Reshaping a minibinder against a CdiI immunity protein

The target is a CdiI immunity protein domain-containing protein from Pseudomonadota: MTYQNIEALGQLLGCYFHQDWTDEFDSDEAAFQVIVDSEPKERLLAGVKEIDALLAASLPEDELRSLMAESAGCYFDPGSEGLTYEQWLKRARQKFAQA

The starting design is a 94-residue minibinder: SAREVARELRRRADRLEAVLEGDEEESRRVLREMDGILDVLKDYVKGDRKLLKQVYSVKWLVGPVAKQKVIIPEDARYLVGDARELVEEVEAAQ

A model of the two together, with the target as the first chain:
């Protein structure tokens, strides 16, 4: 069983893309801007490292989706924009790294 | 009121701290009560993004700890600290 550390991603993604996230944000880009503006740089960098580890693990898309939804608590569906979770996590990584 | 809900959360954080090493069944019951209190609290603070995020941060801890096969005292104690910090922030905003 592969262990994946997602503690920073729970705080960066799960706590913003929570079950009612559309009440707060019009888009994932709006949420990313608030995340970057609100979270300390060390947590953003920890999130980058966690994304890098997830992508390096090369998980099947369905496993990555389950991990992000069930363990990170992320309610955003990348399929709503025609993206895989892998593609969406690369977008998030770029936002977190540029902060 | 948000103050009354925060007081209920504080009582549960105090109870959890008192029982987390010795009474696993009570610890799980308190954790479930905390989750419910946090659901109510989020409605009172939804206009304050910082407080709302803190509510979800504490909720993010409650679920996994409550589902642990054996509750890890260090995890529960960390949760108690985060819950107390949230209570203080809610009270300061009143």
């Amino acid at each position: 069983m592969t262990y994946q550390n997602i503690e920073a991603l729970g705080q960066l993604l799960g706590c913003y893309f929570h079950q009612d996230w559309t009440d707060e944000f019009d888009s994932d880009e709006a949420a990313f801007q608030v995340i970057v503006d609100s979270e300390p740089k060390e947590r953003l960098l920890a999130g980058v490292k966690e994304i890098d580890a997830l992508l390096a693990a090369s998980l099947p898309e369905d496993e990555l989706r389950s991990l992000m939804a069930e363990s990170a608590g992320c309610y955003f569906d990348p399929g709503s924009e025609g993206l895989t979770y892998e593609q969406w996590l690369k977008r998030a990584r770029q936002k977190f790294a540029q902060a | 009121s948000a103050r009354e809900v925060a007081r209920e959360l504080r009582r549960r954080a105090d109870r959890l701290e008192a029982v987390l090493e010795g009474d696993e069944e009570e610890s799980r019951r308190v954790l479930r009560e905390m989750d419910g209190i946090l659901d109510v609290l989020k409605d009172y603070v939804k206009g304050d993004r910082k407080l709302l995020k803190q509510v979800y941060s504490v909720k993010w801890l409650v679920g996994p700890v409550a589902k642990q096969k054996v509750i890890i005292p260090e995890d529960a104690r960390y949760l108690v600290g985060d819950a107390r910090e949230l209570v203080e922030e809610v009270e300061a905003a009143q």

The binder lays its third helix across a mostly helical site. One end of the site is acidic, around the target's Asp20 and Glu24. The middle holds its Gln11, Cys15, Tyr16 and His18, and the other end its Glu7, Gly10 and Ala72. All structures and binding effects here are computed, not measured. Each trial makes two substitutions in the working design, the best one so far.

The first trial pairs G22L with K53Y. The binder's Gly22 is in a loop, without steady target contact. Its Lys53 hydrogen-bonds to the target's Gln11, rests against Cys15 and Tyr16, and forms a salt bridge with Glu39, close to the like-charged Arg43. Would you expect this pair to loosen the modelled hold?

Prediction: Yes, greatly, and no reliable pose emerges. Tyrosine cannot replace the salt bridge, though losing a flexible loop glycine may also matter.

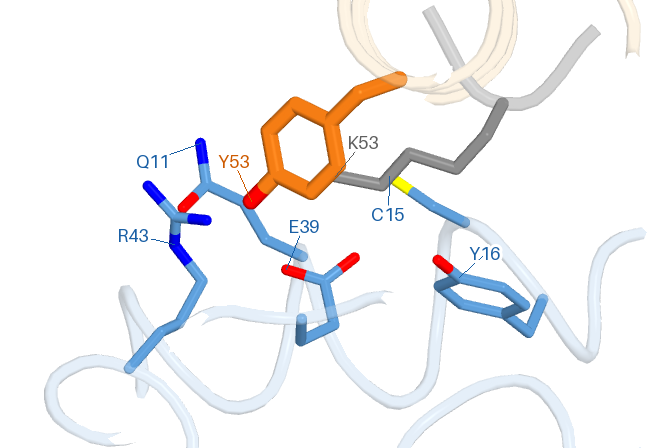
K53Y beside the target's Gln11, Cys15, Tyr16, Glu39 and Arg43, with the old side chain gray, the new one orange and target residues blue. Only one of the repeated predictions is pictured each time, with dashes for its possible hydrogen bonds; the description keeps to bonds found in a majority of the models.

Next come L52H and Y56E, both on helix 3. Leu52 leans on the target's Glu24, and Tyr56 on its Cys15 and His18. Which is predicted to bind more tightly, this variant or the working design?

Prediction: The working design, by far. The variant cannot be placed with confidence. Glutamate removes a ring and brings negative charge near an acidic patch, a plausible penalty.

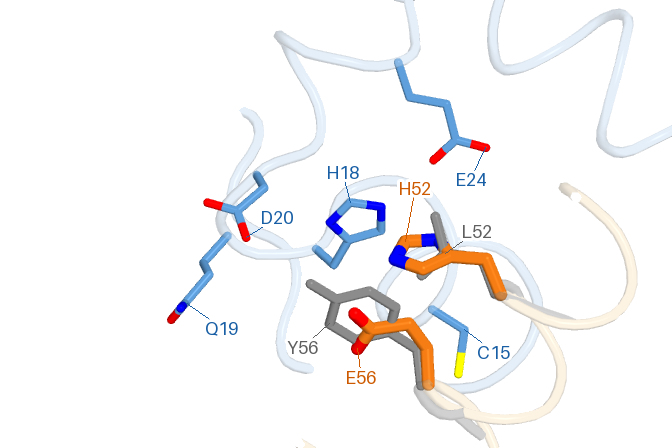
Y56E and L52H with the target's Cys15, His18, Asp20 and Glu24.

K42H and L52F change Lys42, which grazes the target's Gln19 and Asp20 from helix 2, and Leu52, beside the target's Glu24. Does this variant show enhanced predicted affinity?

Prediction: No, diminished. His42 makes no lasting contact, and the pose shifts. Phe52 takes up the target's Cys15 and His18, while the binder's Tyr56 loses His18. The new ring may be crowding its neighbour out.

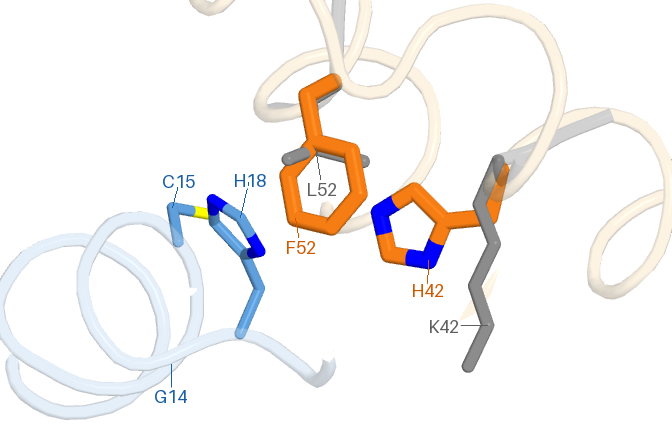
L52F and K42H near the target's Gly14, Cys15 and His18, with the old binder laid onto the new pose.

L61F and P64Y alter two helix 3 residues that have no steady contact with the target. Would you expect them to loosen the modelled hold?

Prediction: No, they tighten it, and both join the working design. Phe61 lies against the target's Glu7, Tyr64 brushes its Tyr3, and the binder's Lys67 gains a hydrogen bond to the target's Glu70 backbone. The rings probably extend the interface, and removing a proline may steady the helix.

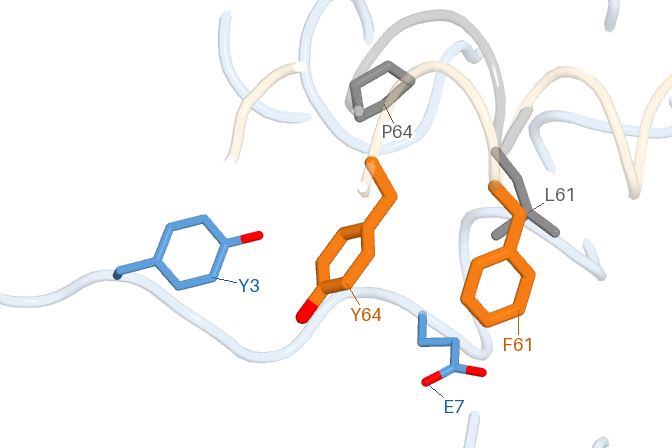
L61F and P64Y with the target's Tyr3 and Glu7.

K53T and F61R replace Lys53, with its links to the target's Gln11 and Glu39, and Phe61, which lies against the target's Glu7. Which is predicted to bind more tightly, variant or working design?

Prediction: The working design. Arg61 forms a salt bridge with the target's Glu7, but Thr53 keeps only the Tyr16 contact, and the binder's Arg49 loses the target's Glu24 and Val34. One new charge pair apparently cannot repay those losses.

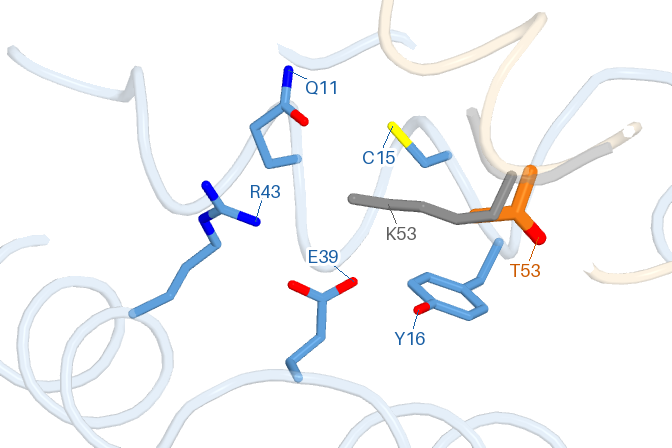
K53T with the target's Gln11, Cys15, Tyr16, Glu39 and Arg43.

D48N changes a loop residue with no steady target contact, and K67A removes the lysine bonded to the target's Glu70 backbone. Does this variant show enhanced predicted affinity?

Prediction: No, comparable, so the working design stays. Neither new residue engages the target. The lost hydrogen bond seems to be worth little, as is common where water competes at an interface's edge.

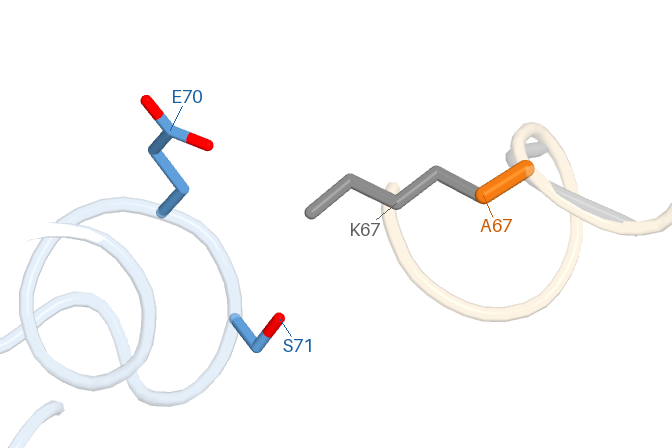
K67A with the target's Glu70 and Ser71.

K53R and Y56R put arginine in place of Lys53, partner of the target's Gln11 and Glu39, and Tyr56, which covers its Cys15 and His18. Would you expect them to loosen the modelled hold?

Prediction: Yes, it loosens. Arg53 keeps the target's Tyr16 but pairs with Glu24, leaving Gln11 and Glu39. Arg56 keeps His18, and neither holds Cys15. Positive charge alone seems insufficient without the right shape.

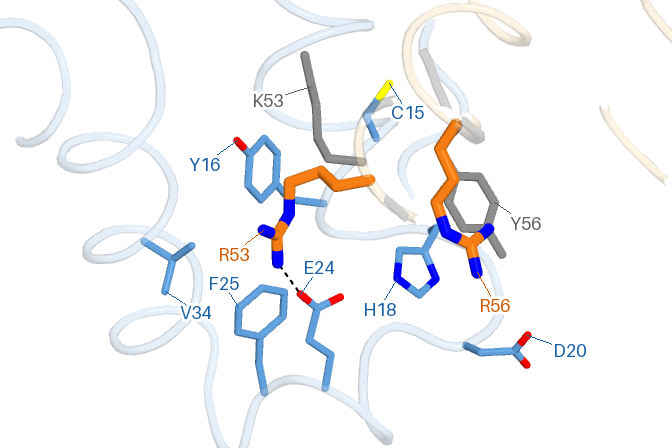
K53R and Y56R with the target's Cys15, Tyr16, His18, Asp20 and Glu24.

S57W replaces a serine that hydrogen-bonds to the target's Gln11, and D82E changes a helix 4 residue without steady target contact. Which is predicted to bind more tightly, variant or working design?

Prediction: The variant, by a wide margin, and it becomes the working design. Glu82 stays clear of the target, while Trp57 spreads over its Glu7, Gln11 and Cys15. The binder's Trp60 gives up Glu7, Phe61 now meets the target's Tyr3, and Tyr64 hydrogen-bonds to that residue's backbone. The broad indole ring probably buries surface that serine left open.

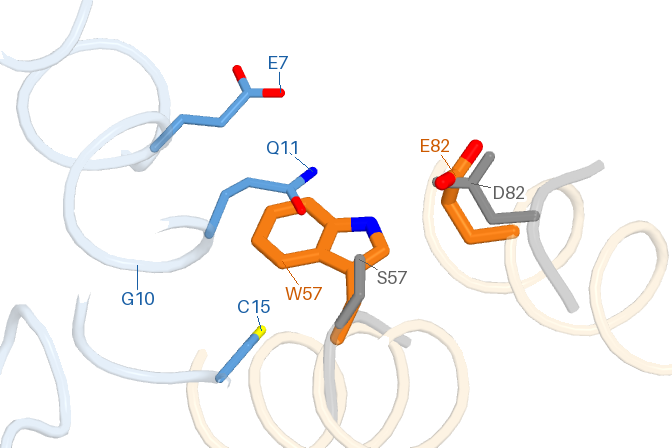
S57W and D82E with the target's Glu7, Gly10, Gln11 and Cys15.

K42Y and L52Q follow. Lys42 now forms a salt bridge with the target's Asp20, and Leu52 only skims its Glu24. Does this variant show enhanced predicted affinity?

Prediction: No, diminished. Tyr42 hydrogen-bonds to the target's Glu24, and Gln52 skims it as leucine did. Trading a salt bridge for a neutral bond may be costly beside this acidic patch.

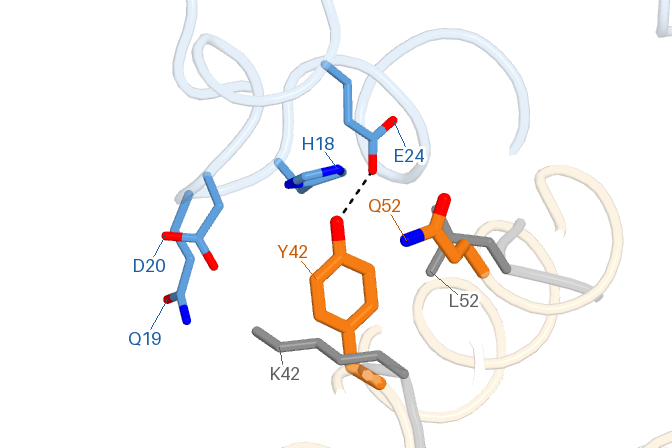
K42Y and L52Q with the target's His18, Gln19, Asp20 and Glu24.

L52Y and D75R change Leu52, in light contact with the target's Glu24, and Asp75, which sits against the target's Tyr3 from helix 4. Would you expect them to loosen the modelled hold?

Prediction: Yes, sharply, leaving no trustworthy pose. A ring may be too bulky at 52, or the charge reversal at 75 may be disruptive; the trial cannot separate them.

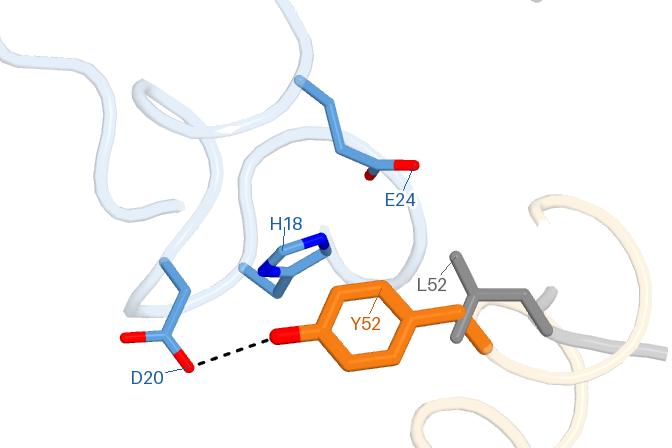
L52Y with the target's His18, Asp20 and Glu24.

Y56F and W60F keep both positions aromatic. Tyr56 covers the target's Cys15 and His18. Trp60 nestles among its Tyr3, Ile6, Gly10 and Ala72 and hydrogen-bonds to the Ala72 backbone. Which is predicted to bind more tightly, variant or working design?

Prediction: The working design, by far. Phe56 trades the target's Cys15 for Gln19, and Phe60 reaches only Ser71 and Ala72. Phenylalanine lacks tryptophan's breadth and ring NH, and tyrosine's hydroxyl, so both fit and hydrogen bonding probably suffer.

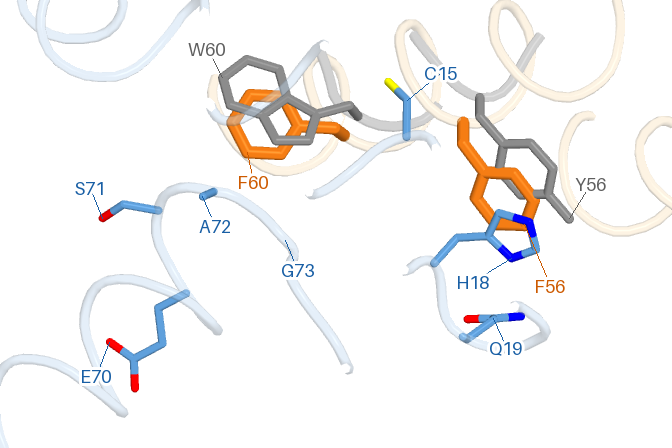
W60F and Y56F with the target's Cys15, His18, Gln19, Ser71 and Ala72.

K53Q and D75N neutralize Lys53, paired with the target's Glu39, and Asp75, beside its Tyr3. Does this variant show enhanced predicted affinity?

Prediction: No, greatly diminished, with no dependable pose. Glutamine can hydrogen-bond but cannot form a salt bridge, which may explain the loss, although Asn75 could contribute.

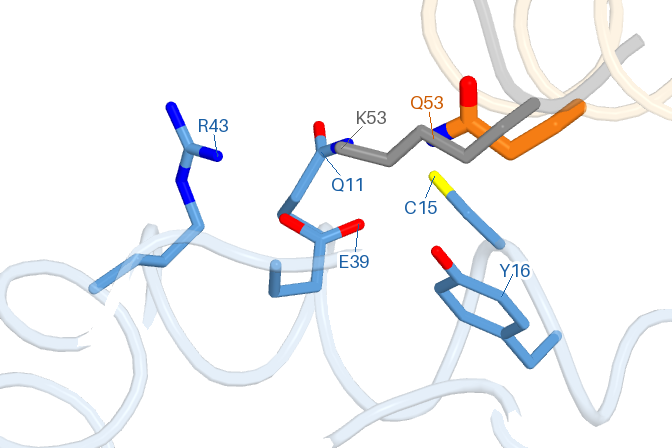
K53Q with the target's Gln11, Cys15, Tyr16, Glu39 and Arg43.

K42R and F61W enlarge Lys42, paired with the target's Asp20, and Phe61, which touches its Tyr3. Would you expect them to loosen the modelled hold?

Prediction: Yes, greatly. Arg42 merely grazes the target's Gln19 and Asp20, and Trp61 its Glu7. The binder's Trp57 also loses the target's Glu7, and Trp60 loses Ile6. The extra bulk may unsettle a closely fitted aromatic cluster.

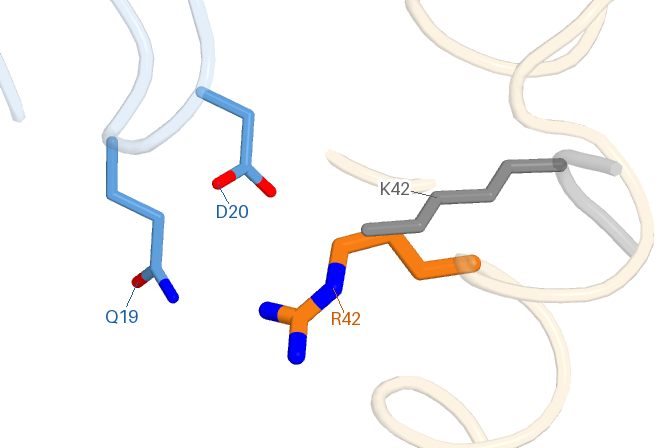
K42R with the target's Gln19 and Asp20.

L52I and G63A both fall on helix 3, where Leu52 skims the target's Glu24 and Gly63 has no steady target contact. Which is predicted to bind more tightly, variant or working design?

Prediction: The variant, so both substitutions are carried forward. The contacts do not explain the gain: Ile52 skims the same glutamate and Ala63 engages nothing on the target. Alanine favors a helix more than glycine does, which may help.

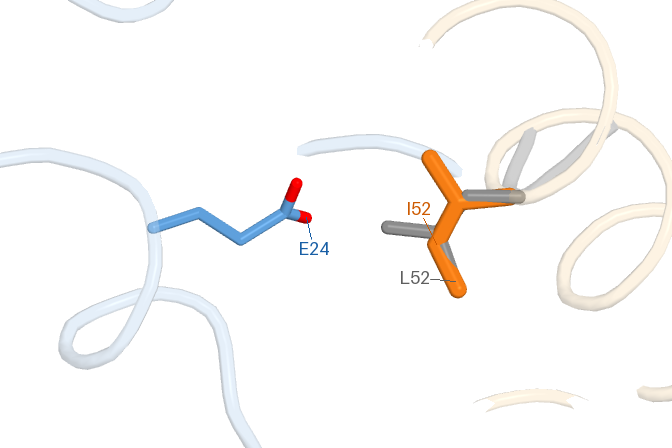
L52I with the target's Glu24.

W57S and K67N replace Trp57, spread over the target's Glu7, Gln11 and Cys15, and Lys67, bonded to its Glu70 backbone. Does this variant show enhanced predicted affinity?

Prediction: No, greatly diminished. Ser57 regains its hydrogen bond to the target's Gln11, Asn67 makes no lasting contact, and the binder's Phe61 and Tyr64 lose their links to the target's Tyr3. Since Lys67 seemed dispensable earlier, the missing tryptophan is the likelier cause.

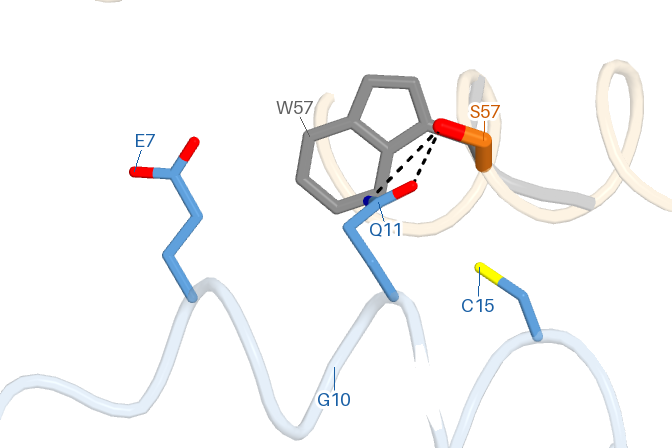
W57S with the target's Glu7, Gly10, Gln11 and Cys15.

Another trial pairs W57S, removing the same ring from the target's Glu7, Gln11 and Cys15, with A83L, at a helix 4 position without steady target contact. Would you expect them to loosen the modelled hold?

Prediction: Yes, greatly. Ser57 again bonds to the target's Gln11, Leu83 stays clear, and the binder's Arg49 loses the target's Tyr16 and Glu24. Both reversions retain Glu82, which points to Trp57 as the main source of the earlier gain.

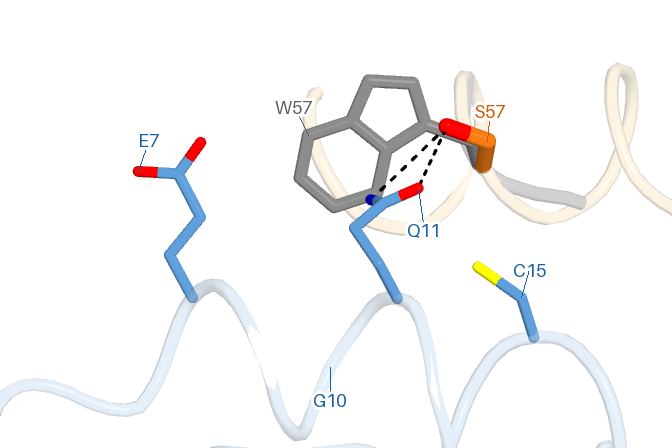
W57S, from the variant with A83L, beside the target's Glu7, Gly10, Gln11 and Cys15.

The best design carries L52I, S57W, L61F, G63A, P64Y and D82E. It has a confidently modelled interface and is predicted to bind far better than the start: SAREVARELRRRADRLEAVLEGDEEESRRVLREMDGILDVLKDYVKGDRKLIKQVYWVKWFVAYVAKQKVIIPEDARYLVGEARELVEEVEAAQ

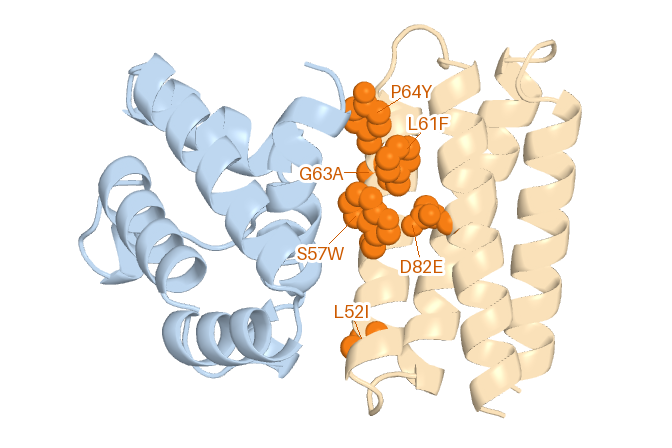
The whole final complex, with the target pale blue, the binder pale orange and side chains that differ from the start as orange spheres.

What does this target want? The predictions favor an aromatic face on the binder's helix 3: Tyr56 over the target's Cys15 and His18, Trp57 across its Glu7, Gln11 and Cys15, and Trp60 against its Ile6, Gly10 and Ala72. The binder's Phe61 and Tyr64 gather around the target's Tyr3, joined by Asp75 and Tyr78 from helix 4. The predictions also favor well-placed positive charges, with the binder's Lys42, Arg49 and Lys53 meeting the target's Asp20, Glu24 and Glu39 respectively.

Binder position 52 seems to suit a branched aliphatic side chain, and 63 an alanine, while 67 appears able to do without its lysine. Because substitutions came in pairs, individual preferences remain inferences. The predictions argue against rings or polar groups at 52, shrinking either tryptophan, enlarging Phe61, and replacing Lys42, Lys53, Tyr56 or Asp75, even with close chemical relatives.